# Side-chain replacements in a minibinder against a DUF5615 protein

The target is a DUF5615 domain-containing protein from Bacteroidota.

Target sequence: MVLADEGLNGKIVAGLRKQNIEVTWILEEAPGISDKEVIEYAKSSNQILITEDKDFGEWVFAHKVEEVTIVFLRYEKDDYAKIFDFLLKLIKSLLKAGKSSQHEFITINKNKVRRRFI

Starting binder: SRIKDQELELKKLGGDYYLLKIVYLIEGESRYKTLLLRVLAKSADNATFEVVEHTGKESPEDIIERNLEIILIMLDVAKNN

The two are predicted to dock like this:
Amino acid sequence: MVLADEGLNGKIVAGLRKQNIEVTWILEEAPGISDKEVIEYAKSSNQILITEDKDFGEWVFAHKVEEVTIVFLRYEKDDYAKIFDFLLKLIKSLLKAGKSSQHEFITINKNKVRRRFI
Amino acid sequence: SRIKDQELELKKLGGDYYLLKIVYLIEGESRYKTLLLRVLAKSADNATFEVVEHTGKESPEDIIERNLEIILIMLDVAKNN
């Protein structure tokens, strides 16, 4: 199961659901909650958090967030198909690994993947 | 000693050849390695590579093994797009 933050592009949420990925979307479940509350939601429900918000990413690093896997998306409109293809494959891989895998922050863009194990 | 922060970039060169660039961040210092890979076989969850060339003295096998899952995804995405 994955958790989408409030501002995540709705096309991504719909696309993941169409591929039978169970997505909880903060816009639907708990609009207006703080970045801290989103993190706690992801931790308590054991969900992978997906976001494209740069300020949220900066907050996560500043507060030394632990015990949650977060996927950060960085893309332009023209790169949507490639980013979605990568995201879908990444999410399926992370869900298959389950709780036995180390938590990490992953940033993906059209050309690069950055990984930080936490 | 363990590498916890890495950046990977994969470029398709043509045929079954790819250029993999890896940047490691160790206490503010960027270090990098470049590998010329030939994909000999690939399935959904595995691949056989030949490392044709690589930069530096470090063995590429540890870096590939640590990142195999991500490299496999990057290969699929590069093939599809």
């Amino acid at each position: 199961m994955v958790l989408a933050d409030e501002g995540l592009n709705g096309k991504i949420v719909a696309g993941l659901r169409k591929q039978n990925i169970e997505v909880t979307w903060i816009l639907e479940e708990a609009p207006g909650i703080s970045d801290k509350e989103v993190i706690e939601y992801a931790k308590s429900s054991n969900q992978i958090l997906i976001t494209e918000d740069k300020d949220f990413g900066e907050w996560v690093f500043a507060h030394k967030v632990e015990e949650v896997t977060i996927v950060f998306l960085r893309y332009e409109k023209d790169d949507y198909a490639k980013i979605f293809d990568f995201l879908l494959k990444l999410i399926k891989s992370l869900l298959k690994a389950g709780k036995s895998s180390q938590h990490e922050f992953i940033t993906i863009n059209k050309n690069k993947v950055r990984r930080r194990f936490i | 000693s363990r590498i916890k922060d890495q950046e990977l970039e994969l470029k398709k060169l043509g045929g079954d050849y790819y250029l993999l660039k890896i940047v490691y961040l160790i206490e503010g210092e960027s270090r990098y390695k470049t590998l010329l890979l030939r994909v000999l076989a690939k399935s959904a969850d595995n691949a056989t590579f030949e490392v044709v060339e690589h930069t530096g003295k470090e063995s590429p096998e540890d870096i590939i093994e640590r990142n195999l899952e991500i490299i496999l995804i990057m290969l699929d995405v590069a093939k599809n797009n």

Every structure and every effect on binding described here is computed, not measured.

## The binder's helix and target F86

What happens with V77H, which puts histidine in place of a helix valine lying against target K82, D85 and F86? The candidate ranks about level with the starting design, which remains the reference, the best design so far. H77 keeps those neighbours and hydrogen-bonds to D85, while binder N80 loses its bond to D85, so gains and losses may cancel.

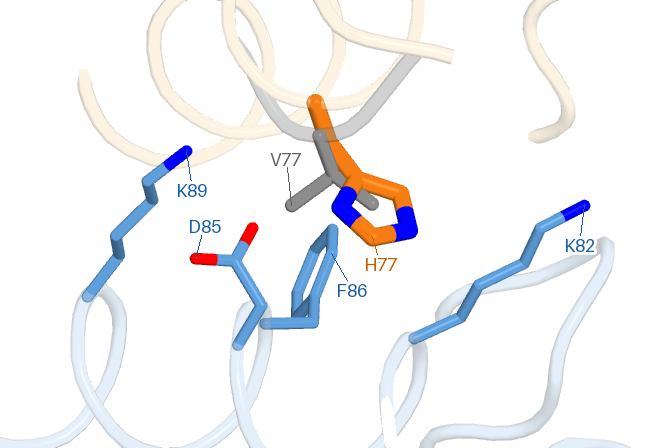
V77H beside target K82, D85, F86 and K89, with the old side chain gray, the new one orange and target residues blue. Each close-up shows one of several predicted models, with close polar atoms joined by dashes; some don't hold up in repeat predictions, and the text doesn't count them.

Binder I73 rests on target F86, K89 and L90, so how does I73R fare? It is a far poorer predicted binder. Arginine still touches F86 and K89 and hydrogen-bonds to target S93, but leaves L90. A charged group probably suits this largely nonpolar patch badly.

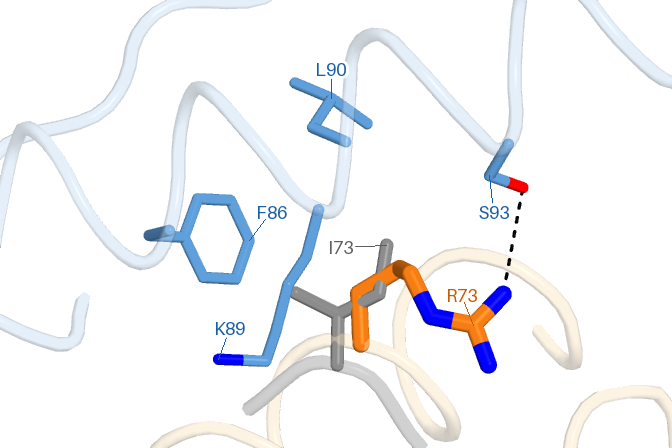
I73R with target F86, K89, L90 and S93.

What about I70M, a turn earlier, where isoleucine touches target V113 and R115? This candidate ranks better and becomes the reference. Methionine keeps both contacts and also reaches target F86, suggesting that a longer, flexible nonpolar chain fills the space between the target's helix and strand more fully.

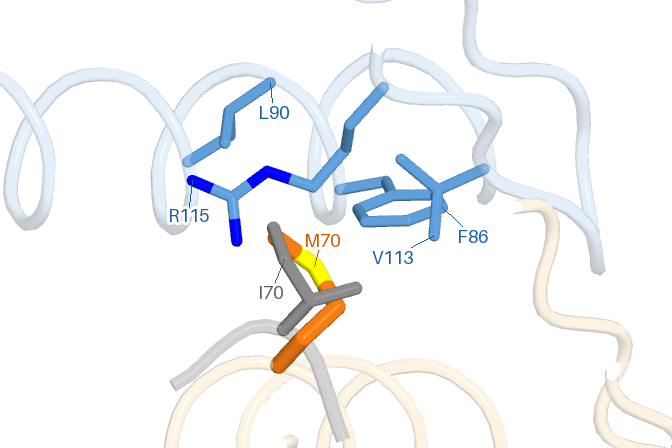
I70M with target F86, L90, V113 and R115.

With M70 spanning target F86, V113 and R115, what does the polar replacement M70Q do? The ranking hardly moves, and methionine stays. Glutamine lies against V113 and hydrogen-bonds to R115, which may make up for losing F86.

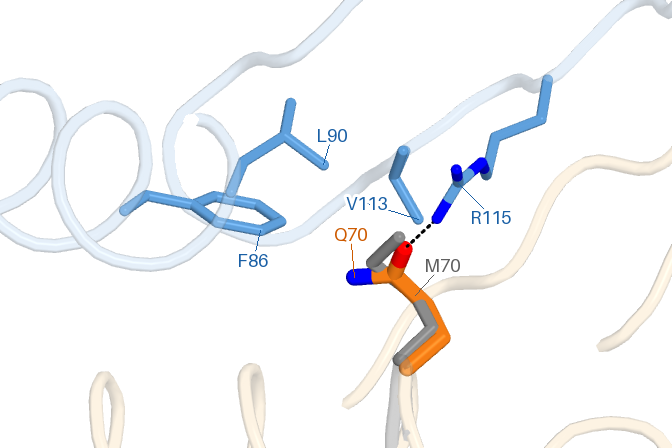
M70Q with target F86, L90, V113 and R115.

## Along the paired strands

In the binder's first strand, L10 shares a backbone hydrogen bond with target N111. How does L10T compare? It ranks much the same and is not kept. Threonine retains that bond and adds others to N111, but binder E9 loses its own bond there, perhaps leaving little net gain.

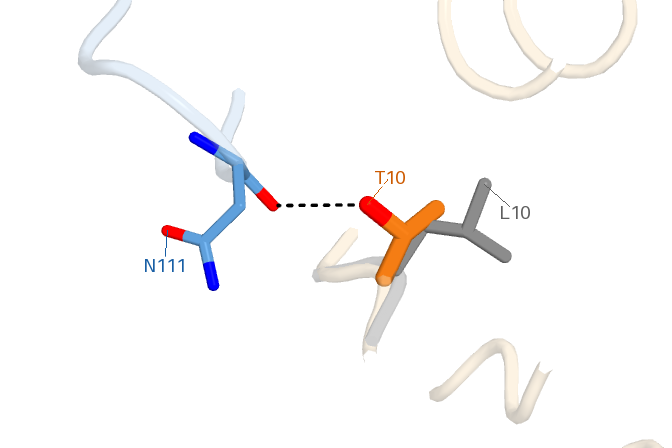
L10T with target N111.

Toward the strand's other end, binder D5 forms salt bridges with target R114 and R116. What follows from D5L? The candidate ranks far worse. Leucine touches target F117 but cannot pair with the arginines, and the backbone bond from binder K4 to F117 disappears, as does the salt bridge from binder E7 to target K112. The acid probably helps hold the strand against this basic surface.

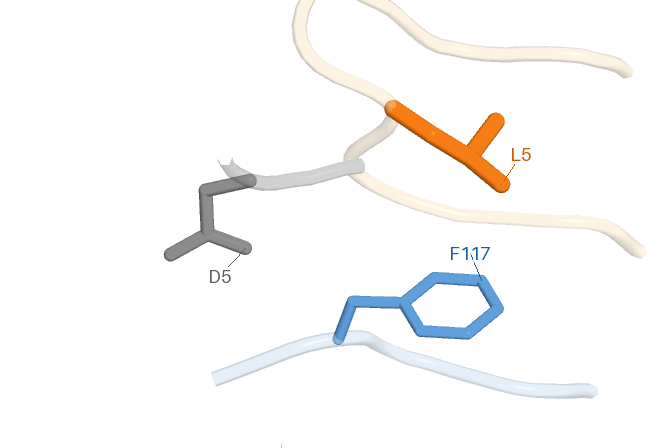
D5L near target F117, with the old binder laid onto the new pose.

## Around target K89 and R115

On the helix, binder D76 leans against target K89. What is the effect of D76Y? The result is a better predicted binder, and the reference now carries both M70 and Y76. Tyrosine also lies against K89, and its ring may offer the lysine's hydrocarbon stem a broader surface. Binder V77 regains a contact with target K82 too, although some polar contacts along the strand are lost.

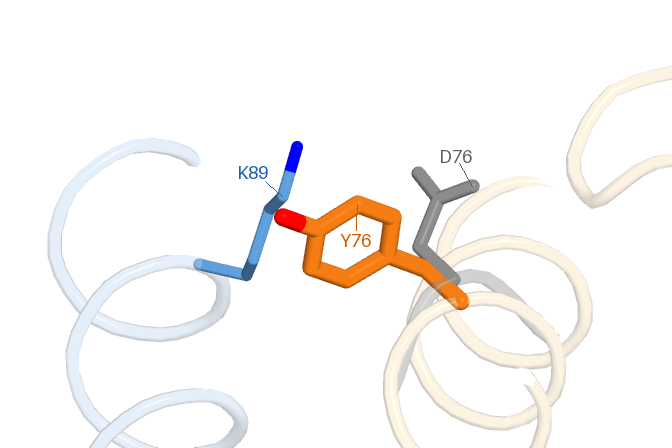
D76Y with target K89.

Binder Q6 pairs with target R115 through the backbone, so what does Q6V change? Predicted binding stays about the same, and Q6 is retained. Valine preserves the bond and adds some packing against R115. The backbone pairing, available to either residue, seems to be what counts here.

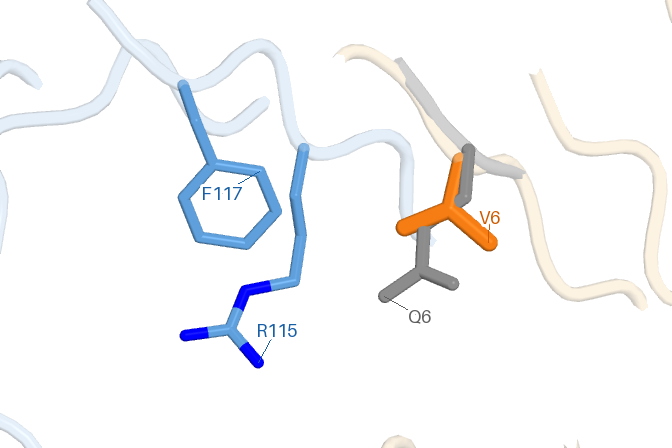
Q6V with target R115 and F117.

In the current reference, I73 touches target F86 and K89. How does lysine do there, in I73K? It ranks far worse, and the binder cannot be placed reliably enough to read new contacts. Together with the arginine result, this suggests that positive charge is unwelcome against a phenylalanine and next to a lysine.

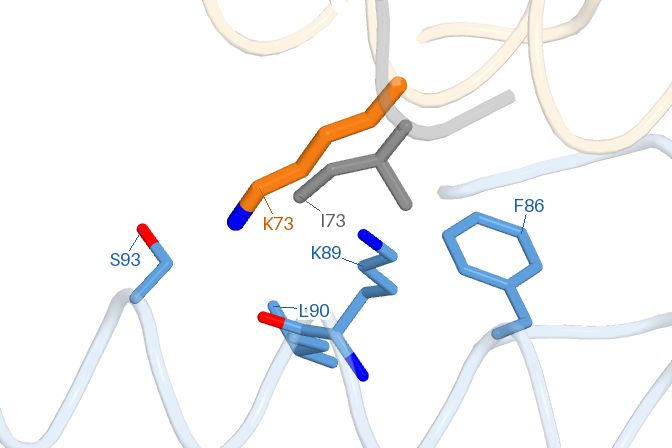
I73K laid onto the earlier design's pose, with target F86, K89, L90 and S93.

## Around target R114 and the binder's C-terminus

Binder Y32 sits in a loop and only grazes target R114. Where does Y32S rank? It is a poorer predicted binder than the reference. Serine makes no consistent target contact, and binder D5 shifts its salt bridge from R114 to R116. A large side chain may support the loop or nearby strand, but the contacts alone do not explain the drop.

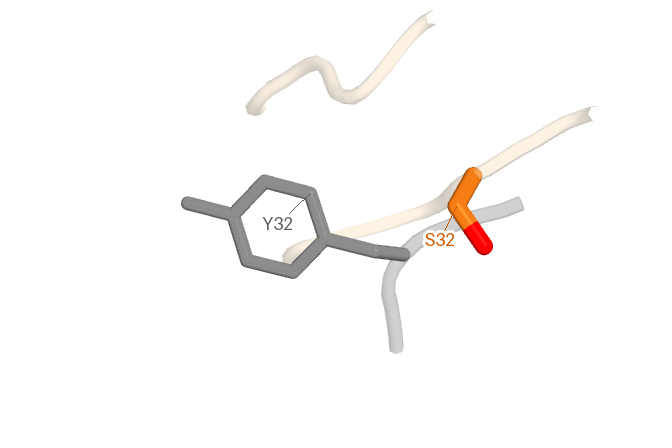
Y32S, with the old binder laid onto the new pose and no target residue near enough to draw.

What does D5L do in this reference, where the aspartate bridges only to target R114? Once again the candidate ranks far worse. Leucine touches target F117, and the binder takes a different pose. The same outcome in two backgrounds strengthens the inference that this charge pairing anchors the strand.

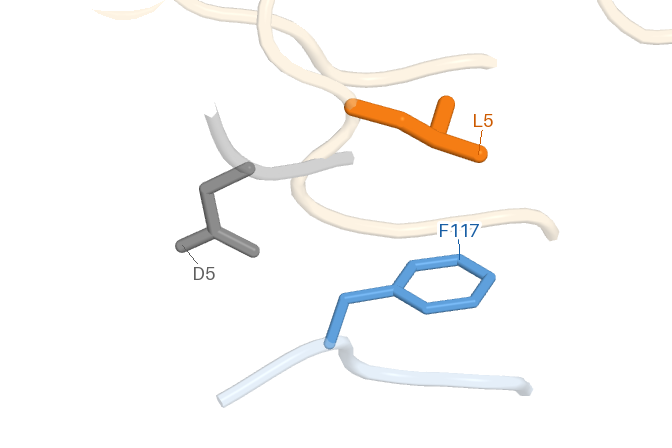
D5L and target F117, with the old binder overlaid on the new pose.

The binder's last residue, N81, touches target K82 and hydrogen-bonds to D85. What comes of lengthening it with N81Q? The ranking is essentially unchanged, so N81 stays. Glutamine still touches K82 and bonds to it in place of D85, apparently an even exchange.

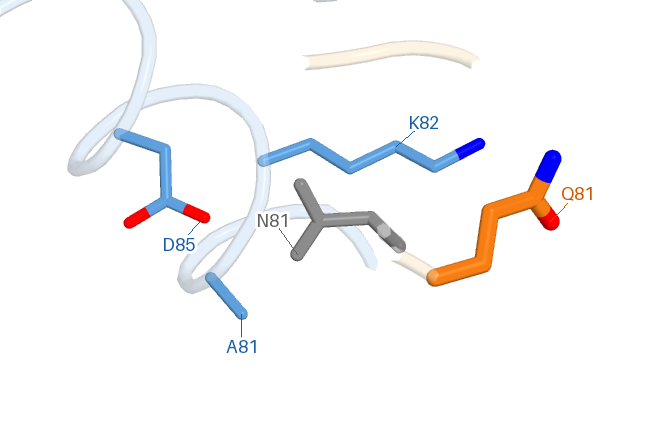
N81Q with target A81, K82 and D85.

Back in the loop, where Y32 brushes target R114, how does Y32R turn out? It ranks about level and is not adopted. The arginine brings a like charge near R114 at no evident cost. Since serine ranks worse, size may matter more than aromatic character at this position.

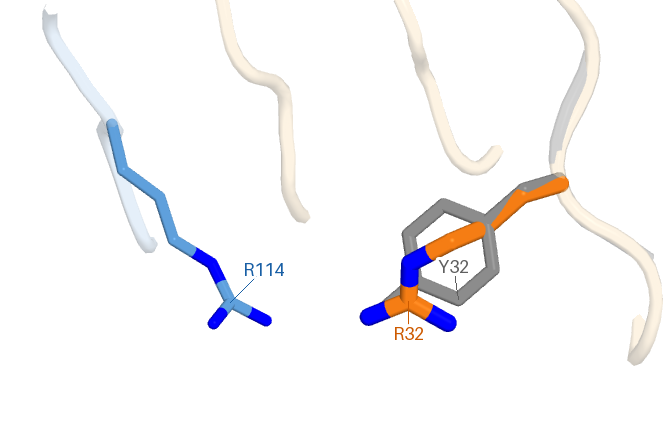
Y32R with target R114.

On the strand, binder E7 lies against target R114. What does E7Y bring? Predicted binding is far poorer. Tyrosine rests on target K112 instead, and a negative charge is gone from between two basic residues. E7 forms no salt bridge in this reference, but it pairs with K112 in several related designs, so lost electrostatic attraction is a plausible cause.

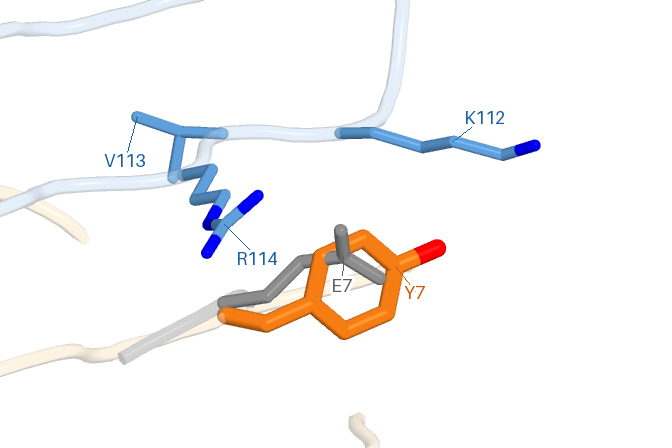
E7Y with target K112, V113 and R114.

And N81H, which puts a ring where the terminal asparagine meets target K82 and D85? This candidate is on a par with the reference and is not carried forward. Histidine keeps both interactions and also touches target A81. The chain end seems to accept various polar residues.

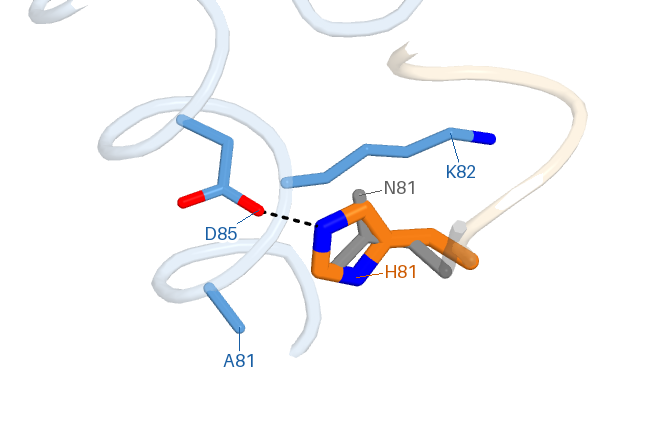
N81H with target A81, K82 and D85.

## Between target V113 and F86

Binder L8 meets target V113 through both a backbone bond and side-chain packing. What happens with the bulkier L8W? The ranking barely changes, and leucine stays. Tryptophan holds on to V113 and reaches target R115, while binder M70 loses contact with F86 and R115. The ring may simply trade its neighbour's packing for its own.

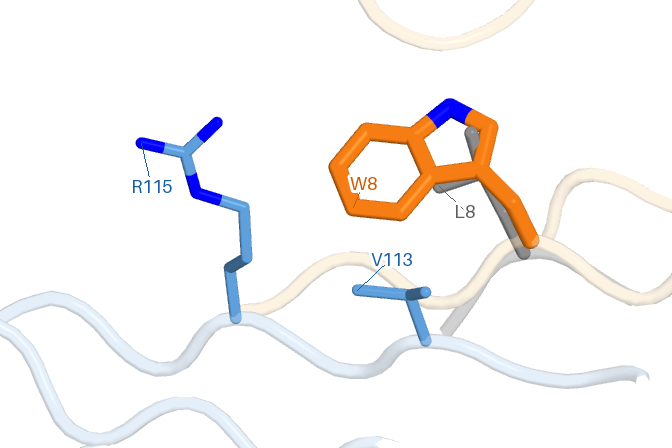
L8W with target V113 and R115.

How about L8I, which only moves the branch point of the side chain facing target V113? It too ranks about the same, leaving the reference as it is. Isoleucine reproduces both the backbone bond and the packing, so exact shape appears to matter little among these hydrophobic residues.

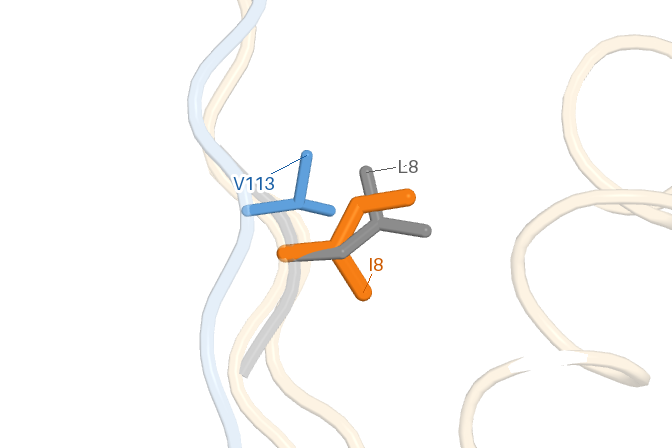
L8I with target V113.

Binder V77 still sits among target K82, D85 and F86. What does V77K do? This candidate is a far poorer predicted binder. Lysine keeps F86 but leaves K82 and D85, reaching instead to the backbone of target K110. As histidine keeps the original contacts and is tolerated, the likely problems are lost packing and a full positive charge among target lysines.

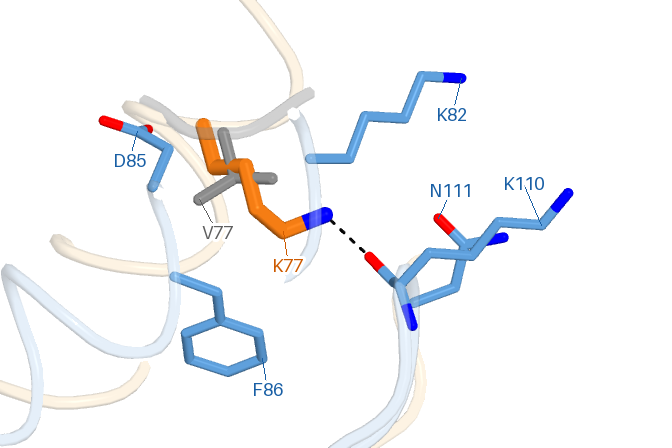
V77K with target K82, D85, F86, K110 and N111.

What is the result of M70G, at the methionine touching target F86, V113 and R115? It ranks far worse. Glycine makes no lasting target contact, probably leaves a gap that isoleucine, methionine and glutamine all occupy, and may also make the helix less stable.

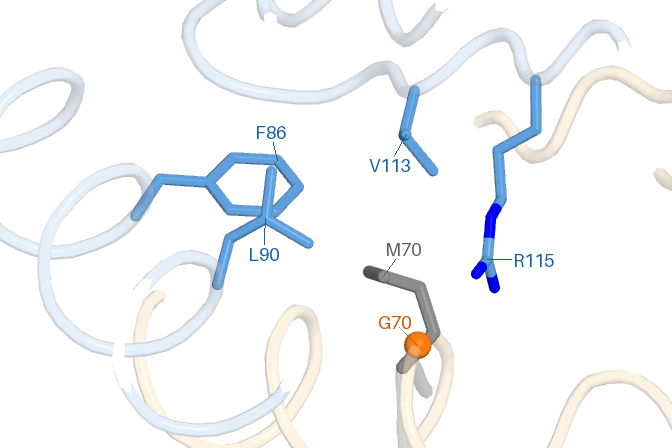
M70G with target F86, L90, V113 and R115.

## The whole interface

The best design overall carries I70M and D76Y. It is a far better predicted binder than the start, and its interface is modelled with confidence.

Final binder: SRIKDQELELKKLGGDYYLLKIVYLIEGESRYKTLLLRVLAKSADNATFEVVEHTGKESPEDIIERNLEMILIMLYVAKNN

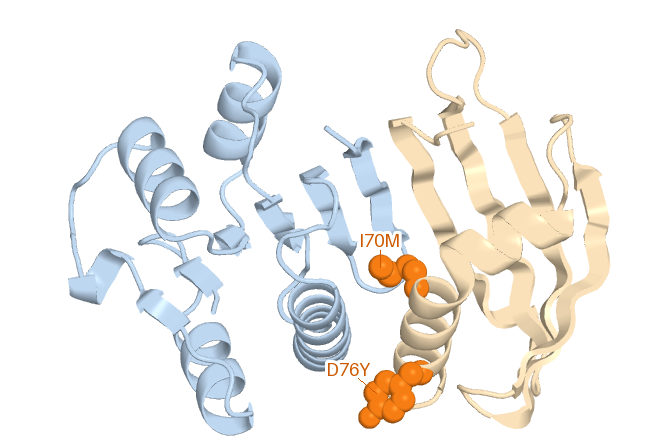
The final complex, with the target pale blue, the binder pale orange and the side chains that differ from the start as orange spheres.

The predictions favor a binder that offers this target a strand and a helix. Binder positions 4, 6, 8 and 10 pair through the backbone with target F117, R115, V113 and N111, and the replacements tried at 6, 8 and 10 make little difference. The intervening positions 5 and 7 face a basic row of target K112, R114 and R116, and do best with their acidic side chains.

On the helix, the predictions favor methionine at 70 to reach target F86, V113 and R115, with glutamine about as good. They favor isoleucine at 73, tyrosine at 76 against target K89, and valine or histidine at 77. Binder M74 also lies against F86 and V113, and E69 bonds to target S93, though neither is varied. Position 81 accepts several polar residues, and loop position 32 seems to prefer a large one. The changes to avoid are removing the acid at 5 or 7, placing a positive charge at 73 or 77, stripping the side chain from 70, and shrinking 32 to serine.